Biochemist: How does a small helical binder cover an exposed hydrophobic patch while accommodating the charges around its rim? That is the problem on FilR2, a putative regulatory protein from Adhaeribacter.

The target sequence, possibly a single domain: MSQINCVLLIDDNETTSFINRLLIERLKISEHLLMAQDGRSALNLLQERLASGAVLPDLILLDIKMPGMDGFEFFSAFKEKPEYASCLTVMLTTSQNARDLEQAKALGIPYFLTKPLTPQKITDIIQLHFQSKQATGNSY

The starting minibinder: DFFKLKSELSEELSIMLDLLFDYYQKIKSKIKKNNGELSEEIKKMIKELKKGAKVVLNRVIKKLKSQ

Folding the sequences together gives this model.
Amino acid sequence: MSQINCVLLIDDNETTSFINRLLIERLKISEHLLMAQDGRSALNLLQERLASGAVLPDLILLDIKMPGMDGFEFFSAFKEKPEYASCLTVMLTTSQNARDLEQAKALGIPYFLTKPLTPQKITDIIQLHFQSKQATGNSY
Amino acid sequence: DFFKLKSELSEELSIMLDLLFDYYQKIKSKIKKNNGELSEEIKKMIKELKKGAKVVLNRVIKKLKSQ
């Protein structure tokens, strides 16, 4: 996937993060893989990389339920920065909770995947996203 | 009988097992390169593997009980 260069995994569960890291590394879809264990540290990481001119994520895999700053609070702050506008954000959930889906829709989170992640789930969402950009006549 | 177990699991559980098996092979290779000794890096990798294996095992047991 030449269209993804940097993935950010945001998940407070150490074991889930480990398994997802192995999955992303096997897929070889990006040159860079960043990890954060909560929303606050994810925002700090993004701010540091922006300030230093480092590569920013093209894909964020965002867990909703995290202590402190949760996934919804993270996304609310994240989306206010125009520097992140091209980033594909995918919400990760363990269930089809209607309240969580409504809140995600209201915030404009465009994509959802159920855990556990699989290669097919990740590649399908990436292909769907970039196919939709091609269909709308992406001017650049 | 690893391959037999994989064939009886859902695709998602099978993928997780395959990822853990590859990680296990990586650990074996690092131990061999380190003359059979466990560095702190290798000990951390083993700890991660054990935790991952427990999660997968628990999911297999839960699936079996629901049948």
């Amino acid at each position: 996937m030449s269209q993804i260069n940097c993935v950010l995994l945001i998940d407070d569960n150490e074991t889930t993060s480990f398994i997802n890291r192995l999955l992303i590394e096997r897929l070889k879809i990006s040159e860079h893989l960043l990890m954060a264990q909560d929303g606050r540290s994810a925002l700090n990481l993004l701010q540091e990389r922006l300030a230093s001119g480092a590569v920013l994520p093209d894909l964020i895999l965002l867990d909703i339920k995290m202590p402190g700053m949760d996934g919804f609070e993270f996304f609310s702050a994240f989306k206010e920065k125009p520097e992140y506008a091209s980033c594909l954000t995918v919400m990760l959930t363990t269930s089809q909770n209607a309240r969580d889906l409504e809140q995600a829709k209201a915030l404009g989170i465009p994509y959802f995947l159920t855990k556990p992640l699989t290669p097919q789930k990740i590649t399908d969402i990436i292909q769907l996203h970039f196919q939709s950009k091609q269909a709308t006549g992406n001017s650049y | 009988d690893f391959f037999k177990l994989k064939s009886e699991l859902s695709e998602e559980l099978s993928i997780m097992l395959d990822l853990l098996f590859d990680y296990y092979q990586k650990i074996k290779s690092k131990i061999k390169k380190n003359n059979g000794e466990l560095s702190e890096e290798i000990k951390k990798m083993i700890k991660e593997l054990k935790k991952g294996a427990k999660v997968v095992l628990n999911r297999v047991i839960k699936k079996l009980k629901s049948q």

Structural biologist: The binder's second and third helices face a patch around target Phe18, Ile19, Leu22 and Leu23, bordered by Glu14, Arg21 and Arg26. Every structure and outcome here is computed, and none is measured.

Biochemist: What do the binder mutations Leu19Lys and Arg59Lys do?

Structural biologist: They bring a large predicted loss. Binder Leu19 rests against target Leu22, Leu23 and Arg26, while Arg59 only grazes target Pro116. The variant has no reliable placement, plausibly because lysine puts positive charge among leucines and beside an arginine.

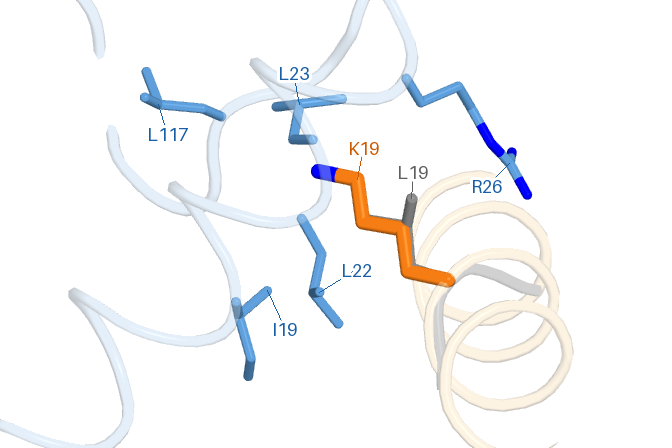
Leu19Lys overlaid on the earlier pose near target Leu22, Leu23 and Arg26, with the old side chain gray, the new orange and target residues blue. Throughout, dashed lines are the polar contacts of just the one model drawn; only those that persist from model to model count as bonds in the text.

Biochemist: And Leu19Tyr with Tyr23Phe?

Structural biologist: That ranks far lower, with no dependable pose. Binder Tyr23 ordinarily covers target Phe18 and Leu22. Either its missing hydroxyl or the added bulk at 19 could be responsible.

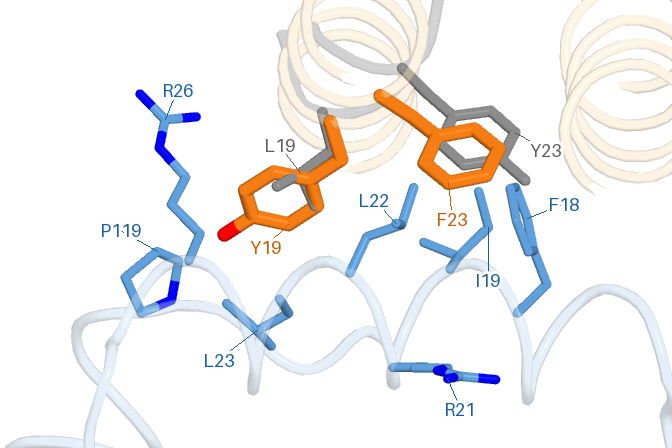
Leu19Tyr and Tyr23Phe with target Phe18, Leu22, Leu23 and Arg26.

Biochemist: How about Leu19Val and Glu48Met?

Structural biologist: They are expected to hurt. Valine keeps leucine's partners, though with a shorter reach. Methionine, on the binder's third helix, touches target Glu14 and Phe18 but forfeits Glu48's salt bridge to target Arg21.

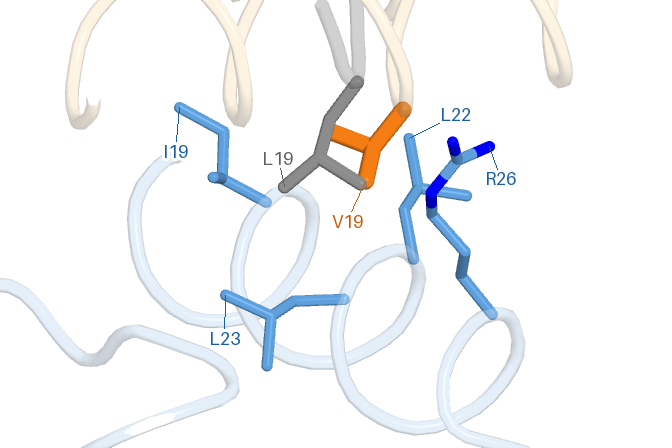
Leu19Val beside target Leu22, Leu23 and Arg26.

Biochemist: What follows from Gly52His and Val55Leu?

Structural biologist: A predicted gain, so this becomes the parent sequence. Where glycine hardly reaches the target, histidine lies against its Glu14, Thr15 and Phe18 and hydrogen-bonds to Thr15, apparently filling a gap. Leu55 only brushes Thr15, which valine contacts properly. The pose also shifts: binder Leu20 gains target Ile19, while binder Glu12 loses its salt bridge to target Lys121.

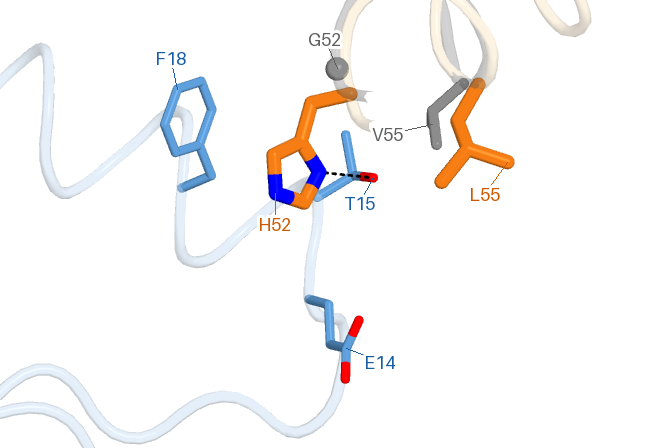
Gly52His and Val55Leu near target Glu14, Thr15 and Phe18, with the old binder overlaid on the new pose.

Biochemist: Where do Leu20Phe and Lys51Asp leave us?

Structural biologist: Ranked lower than the new parent. Binder Phe20 adds target Leu22 to its contacts with Phe18 and Ile19, but Asp51 gives up lysine's salt bridge to target Glu14. The lost charge pair may outweigh the extra packing.

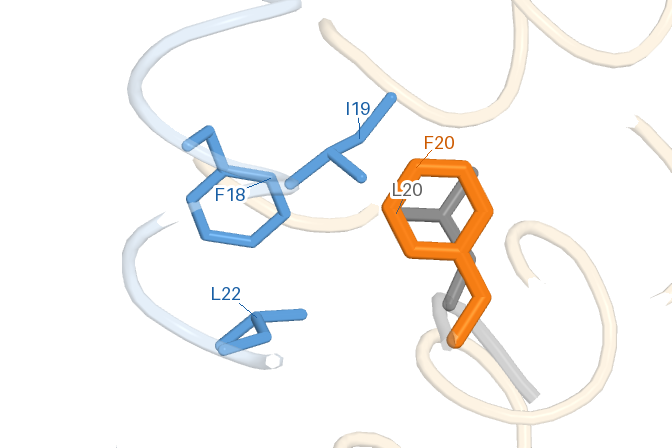
Leu20Phe with target Phe18, Ile19 and Leu22.

Biochemist: What about Glu12Lys and Arg59Val?

Structural biologist: The pair is expected to hurt. Binder position 12 touches target Pro116 either way, and neither residue at 59 makes a lasting contact, so the contacts leave this unexplained.

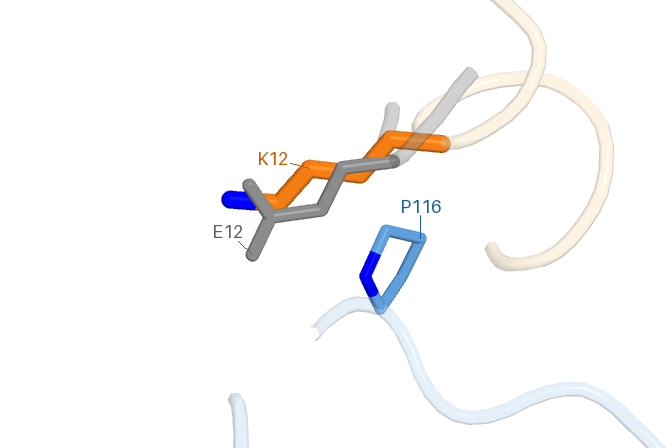
Glu12Lys beside target Pro116.

Biochemist: And Glu12Tyr with His52Thr?

Structural biologist: A predicted loss. Tyr12 still meets target Pro116. Thr52 touches target Thr15, Phe18 and Ile19, but lacks histidine's Glu14 contact and hydrogen bond, perhaps fitting the gap less well. Despite some new packing elsewhere, binder Asp18 also loses its salt bridge to target Arg26.

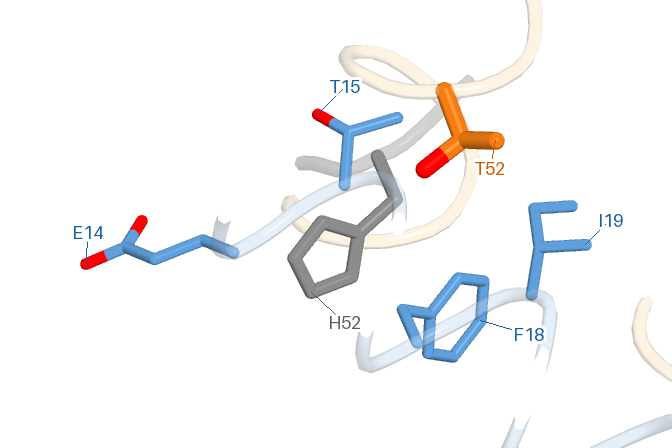
His52Thr among target Glu14, Thr15, Phe18 and Ile19.

Biochemist: How do His52Tyr and Leu55Ala fare?

Structural biologist: They rank about level, and the parent stays. Tyrosine covers target Glu14, Thr15 and Phe18 without the hydrogen bond, suggesting that a ring there matters more than the bond. Alanine, like leucine, merely skims Thr15.

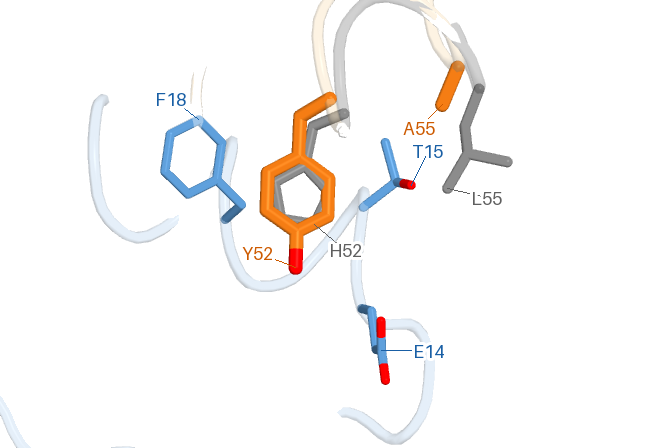
His52Tyr and Leu55Ala near target Glu14, Thr15 and Phe18.

Biochemist: What happens with Asp22Lys and Glu48Arg?

Structural biologist: The design ranks far lower. Two salt bridges become like-charge encounters: binder Lys22 with target Arg26, and binder Arg48 with target Arg21. Binder Asp18 loses its bridge too, and Leu19 leaves target Leu22 and Arg26. Repulsion probably loosens the packing.

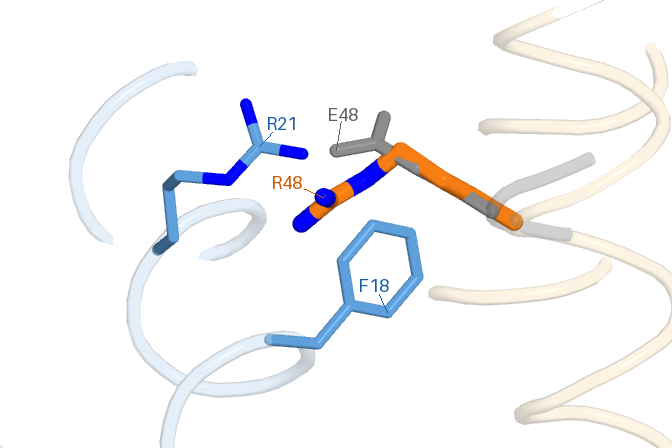
Glu48Arg beside target Phe18 and Arg21.

Biochemist: And Leu19Asp with Glu48Val?

Structural biologist: A large predicted loss, with no trustworthy pose. Aspartate would bring charge against the target's leucines, where shedding water is costly, and valine cannot pair with target Arg21.

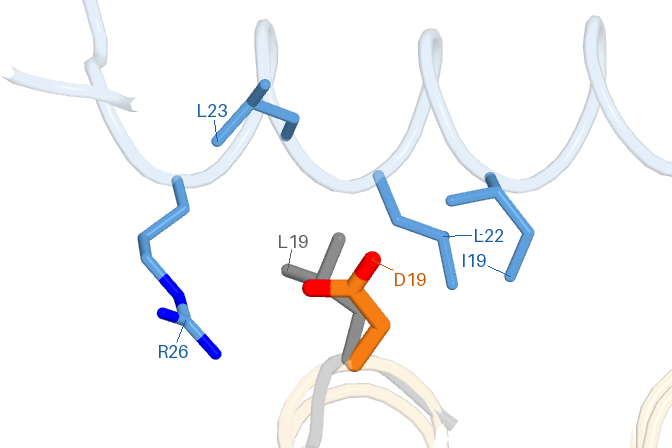
Leu19Asp overlaid on the earlier pose near target Leu22, Leu23 and Arg26.

Biochemist: Suppose Leu19Lys comes with Glu11Lys?

Structural biologist: That is expected to hurt badly, and the placement is again uncertain. Binder Glu11 only skirts target Pro116 and Thr118, so suspicion falls on Lys19, shared with the first round.

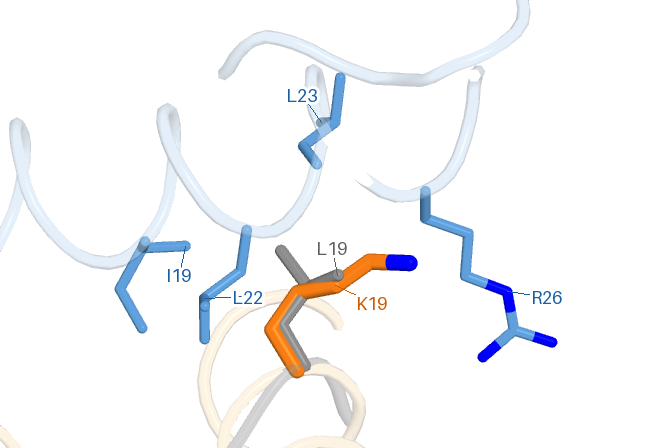
Leu19Lys with target Ile19, Leu22, Leu23 and Arg26.

Biochemist: What do Glu12Arg and Met16Phe give?

Structural biologist: A lower rank. Binder positions 12 and 16 keep their respective partners, target Pro116 and Ile19. Phenylalanine may be too bulky, but the contacts show no clear cause.

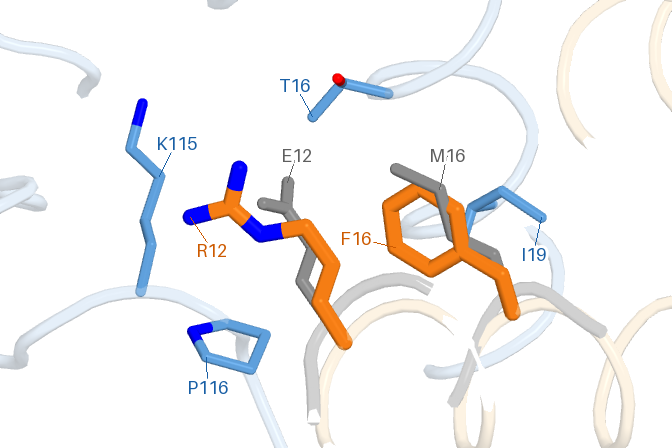
Glu12Arg and Met16Phe near target Ile19 and Pro116.

Biochemist: How about Tyr23Phe with Glu48Ala?

Structural biologist: The predicted loss is large, and no convincing pose emerges. Both original side chains lie against target Phe18, and alanine also removes the bridge to target Arg21. Each mutation echoes earlier losses, but neither is isolated.

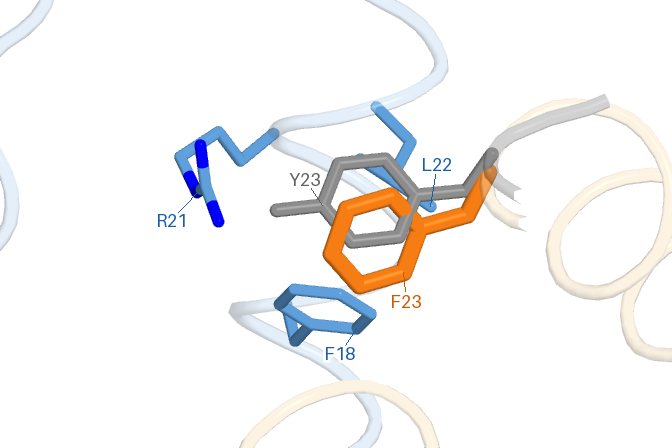
Tyr23Phe overlaid on the earlier pose near target Phe18, Arg21 and Leu22.

Biochemist: And Ser10Pro with Leu55Val?

Structural biologist: They are expected to help, and both enter the parent sequence. Valine restores the packing on target Thr15 that leucine scarcely makes. Binder position 10, in a loop, has no persistent target contact before or after, though proline might stiffen the approach to the second helix.

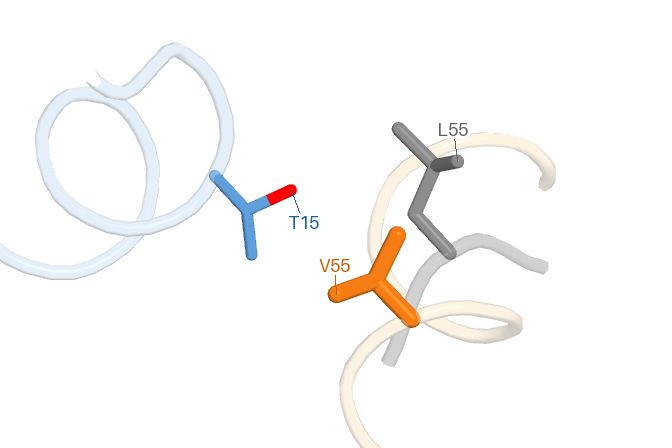
Leu55Val beside target Thr15.

Biochemist: What comes of Glu12Arg with Leu19Phe?

Structural biologist: Essentially no predicted change, so neither is kept. Phenylalanine retains leucine's partners and adds target Ile19, suggesting room for a ring. Arg12 stays on target Pro116, which binder Glu11 and Ile15 now join, Ile15 leaving target Thr118.

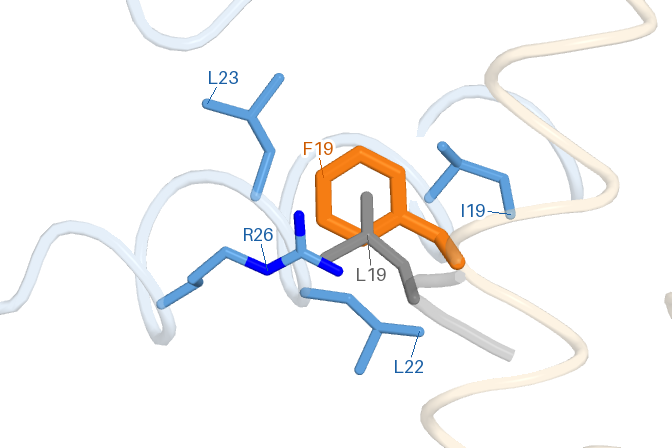
Leu19Phe among target Ile19, Leu22, Leu23 and Arg26.

Biochemist: And Glu12Asn with Leu19Gln?

Structural biologist: The rank holds about steady, as does the parent. Asn12 keeps target Pro116. Gln19 trades target Arg26 for Ile19, retains both leucines and hydrogen-bonds to the backbone of Leu23. A neutral polar group seems tolerable here when it finds a partner.

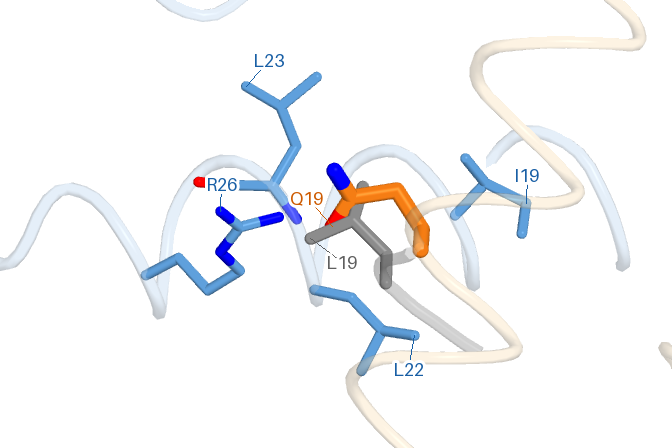
Leu19Gln among target Ile19, Leu22, Leu23 and Arg26.

Biochemist: What about Phe3Glu and Met16Ser?

Structural biologist: This round ranks higher, and both are kept. Serine touches target Ile19 as methionine does, while position 3, on the binder's first helix, has no stable target contact either way. Less crowding or a more polar binder surface could contribute, but the contacts don't settle it.

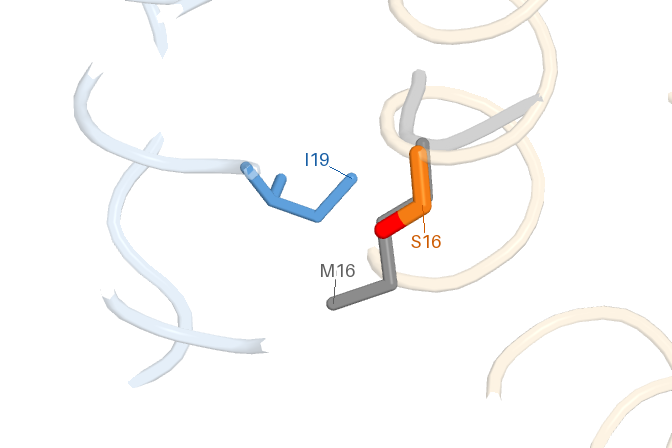
Met16Ser beside target Ile19.

Biochemist: Which design is best overall?

Structural biologist: That last one, carrying Phe3Glu, Ser10Pro, Met16Ser and Gly52His, with Val55 restored. It ranks far higher than the start, with a confidently predicted interface.

Its sequence: DFEKLKSELPEELSISLDLLFDYYQKIKSKIKKNNGELSEEIKKMIKELKKHAKVVLNRVIKKLKSQ

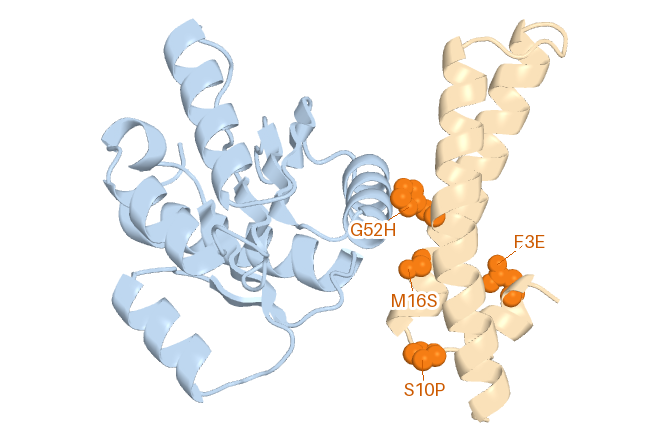
The final complex, with the target pale blue, the binder pale orange and side chains differing from the start as orange spheres.

Biochemist: So what does this target want from a binder?

Structural biologist: The predictions favor a largely hydrophobic center, with binder Leu19, Leu20 and Tyr23 covering target Phe18, Ile19, Leu22 and Leu23. Phenylalanine or glutamine also appears acceptable at 19. Near target Thr15, they favor a ring at binder 52, histidine or tyrosine, and valine at 55. Binder Glu12, Ile15 and a small Ser16 complete the packing on target Pro116, Thr118 and Ile19.

At the rim, they favor complementary charges: binder Asp18 and Asp22 for target Arg26, Glu48 for Arg21, and Lys51 for Glu14. Since mutations come in pairs, individual blame is an inference, but the changes to avoid appear to be a charge at binder 19, breaking or reversing those salt bridges, and possibly removing Tyr23's hydroxyl.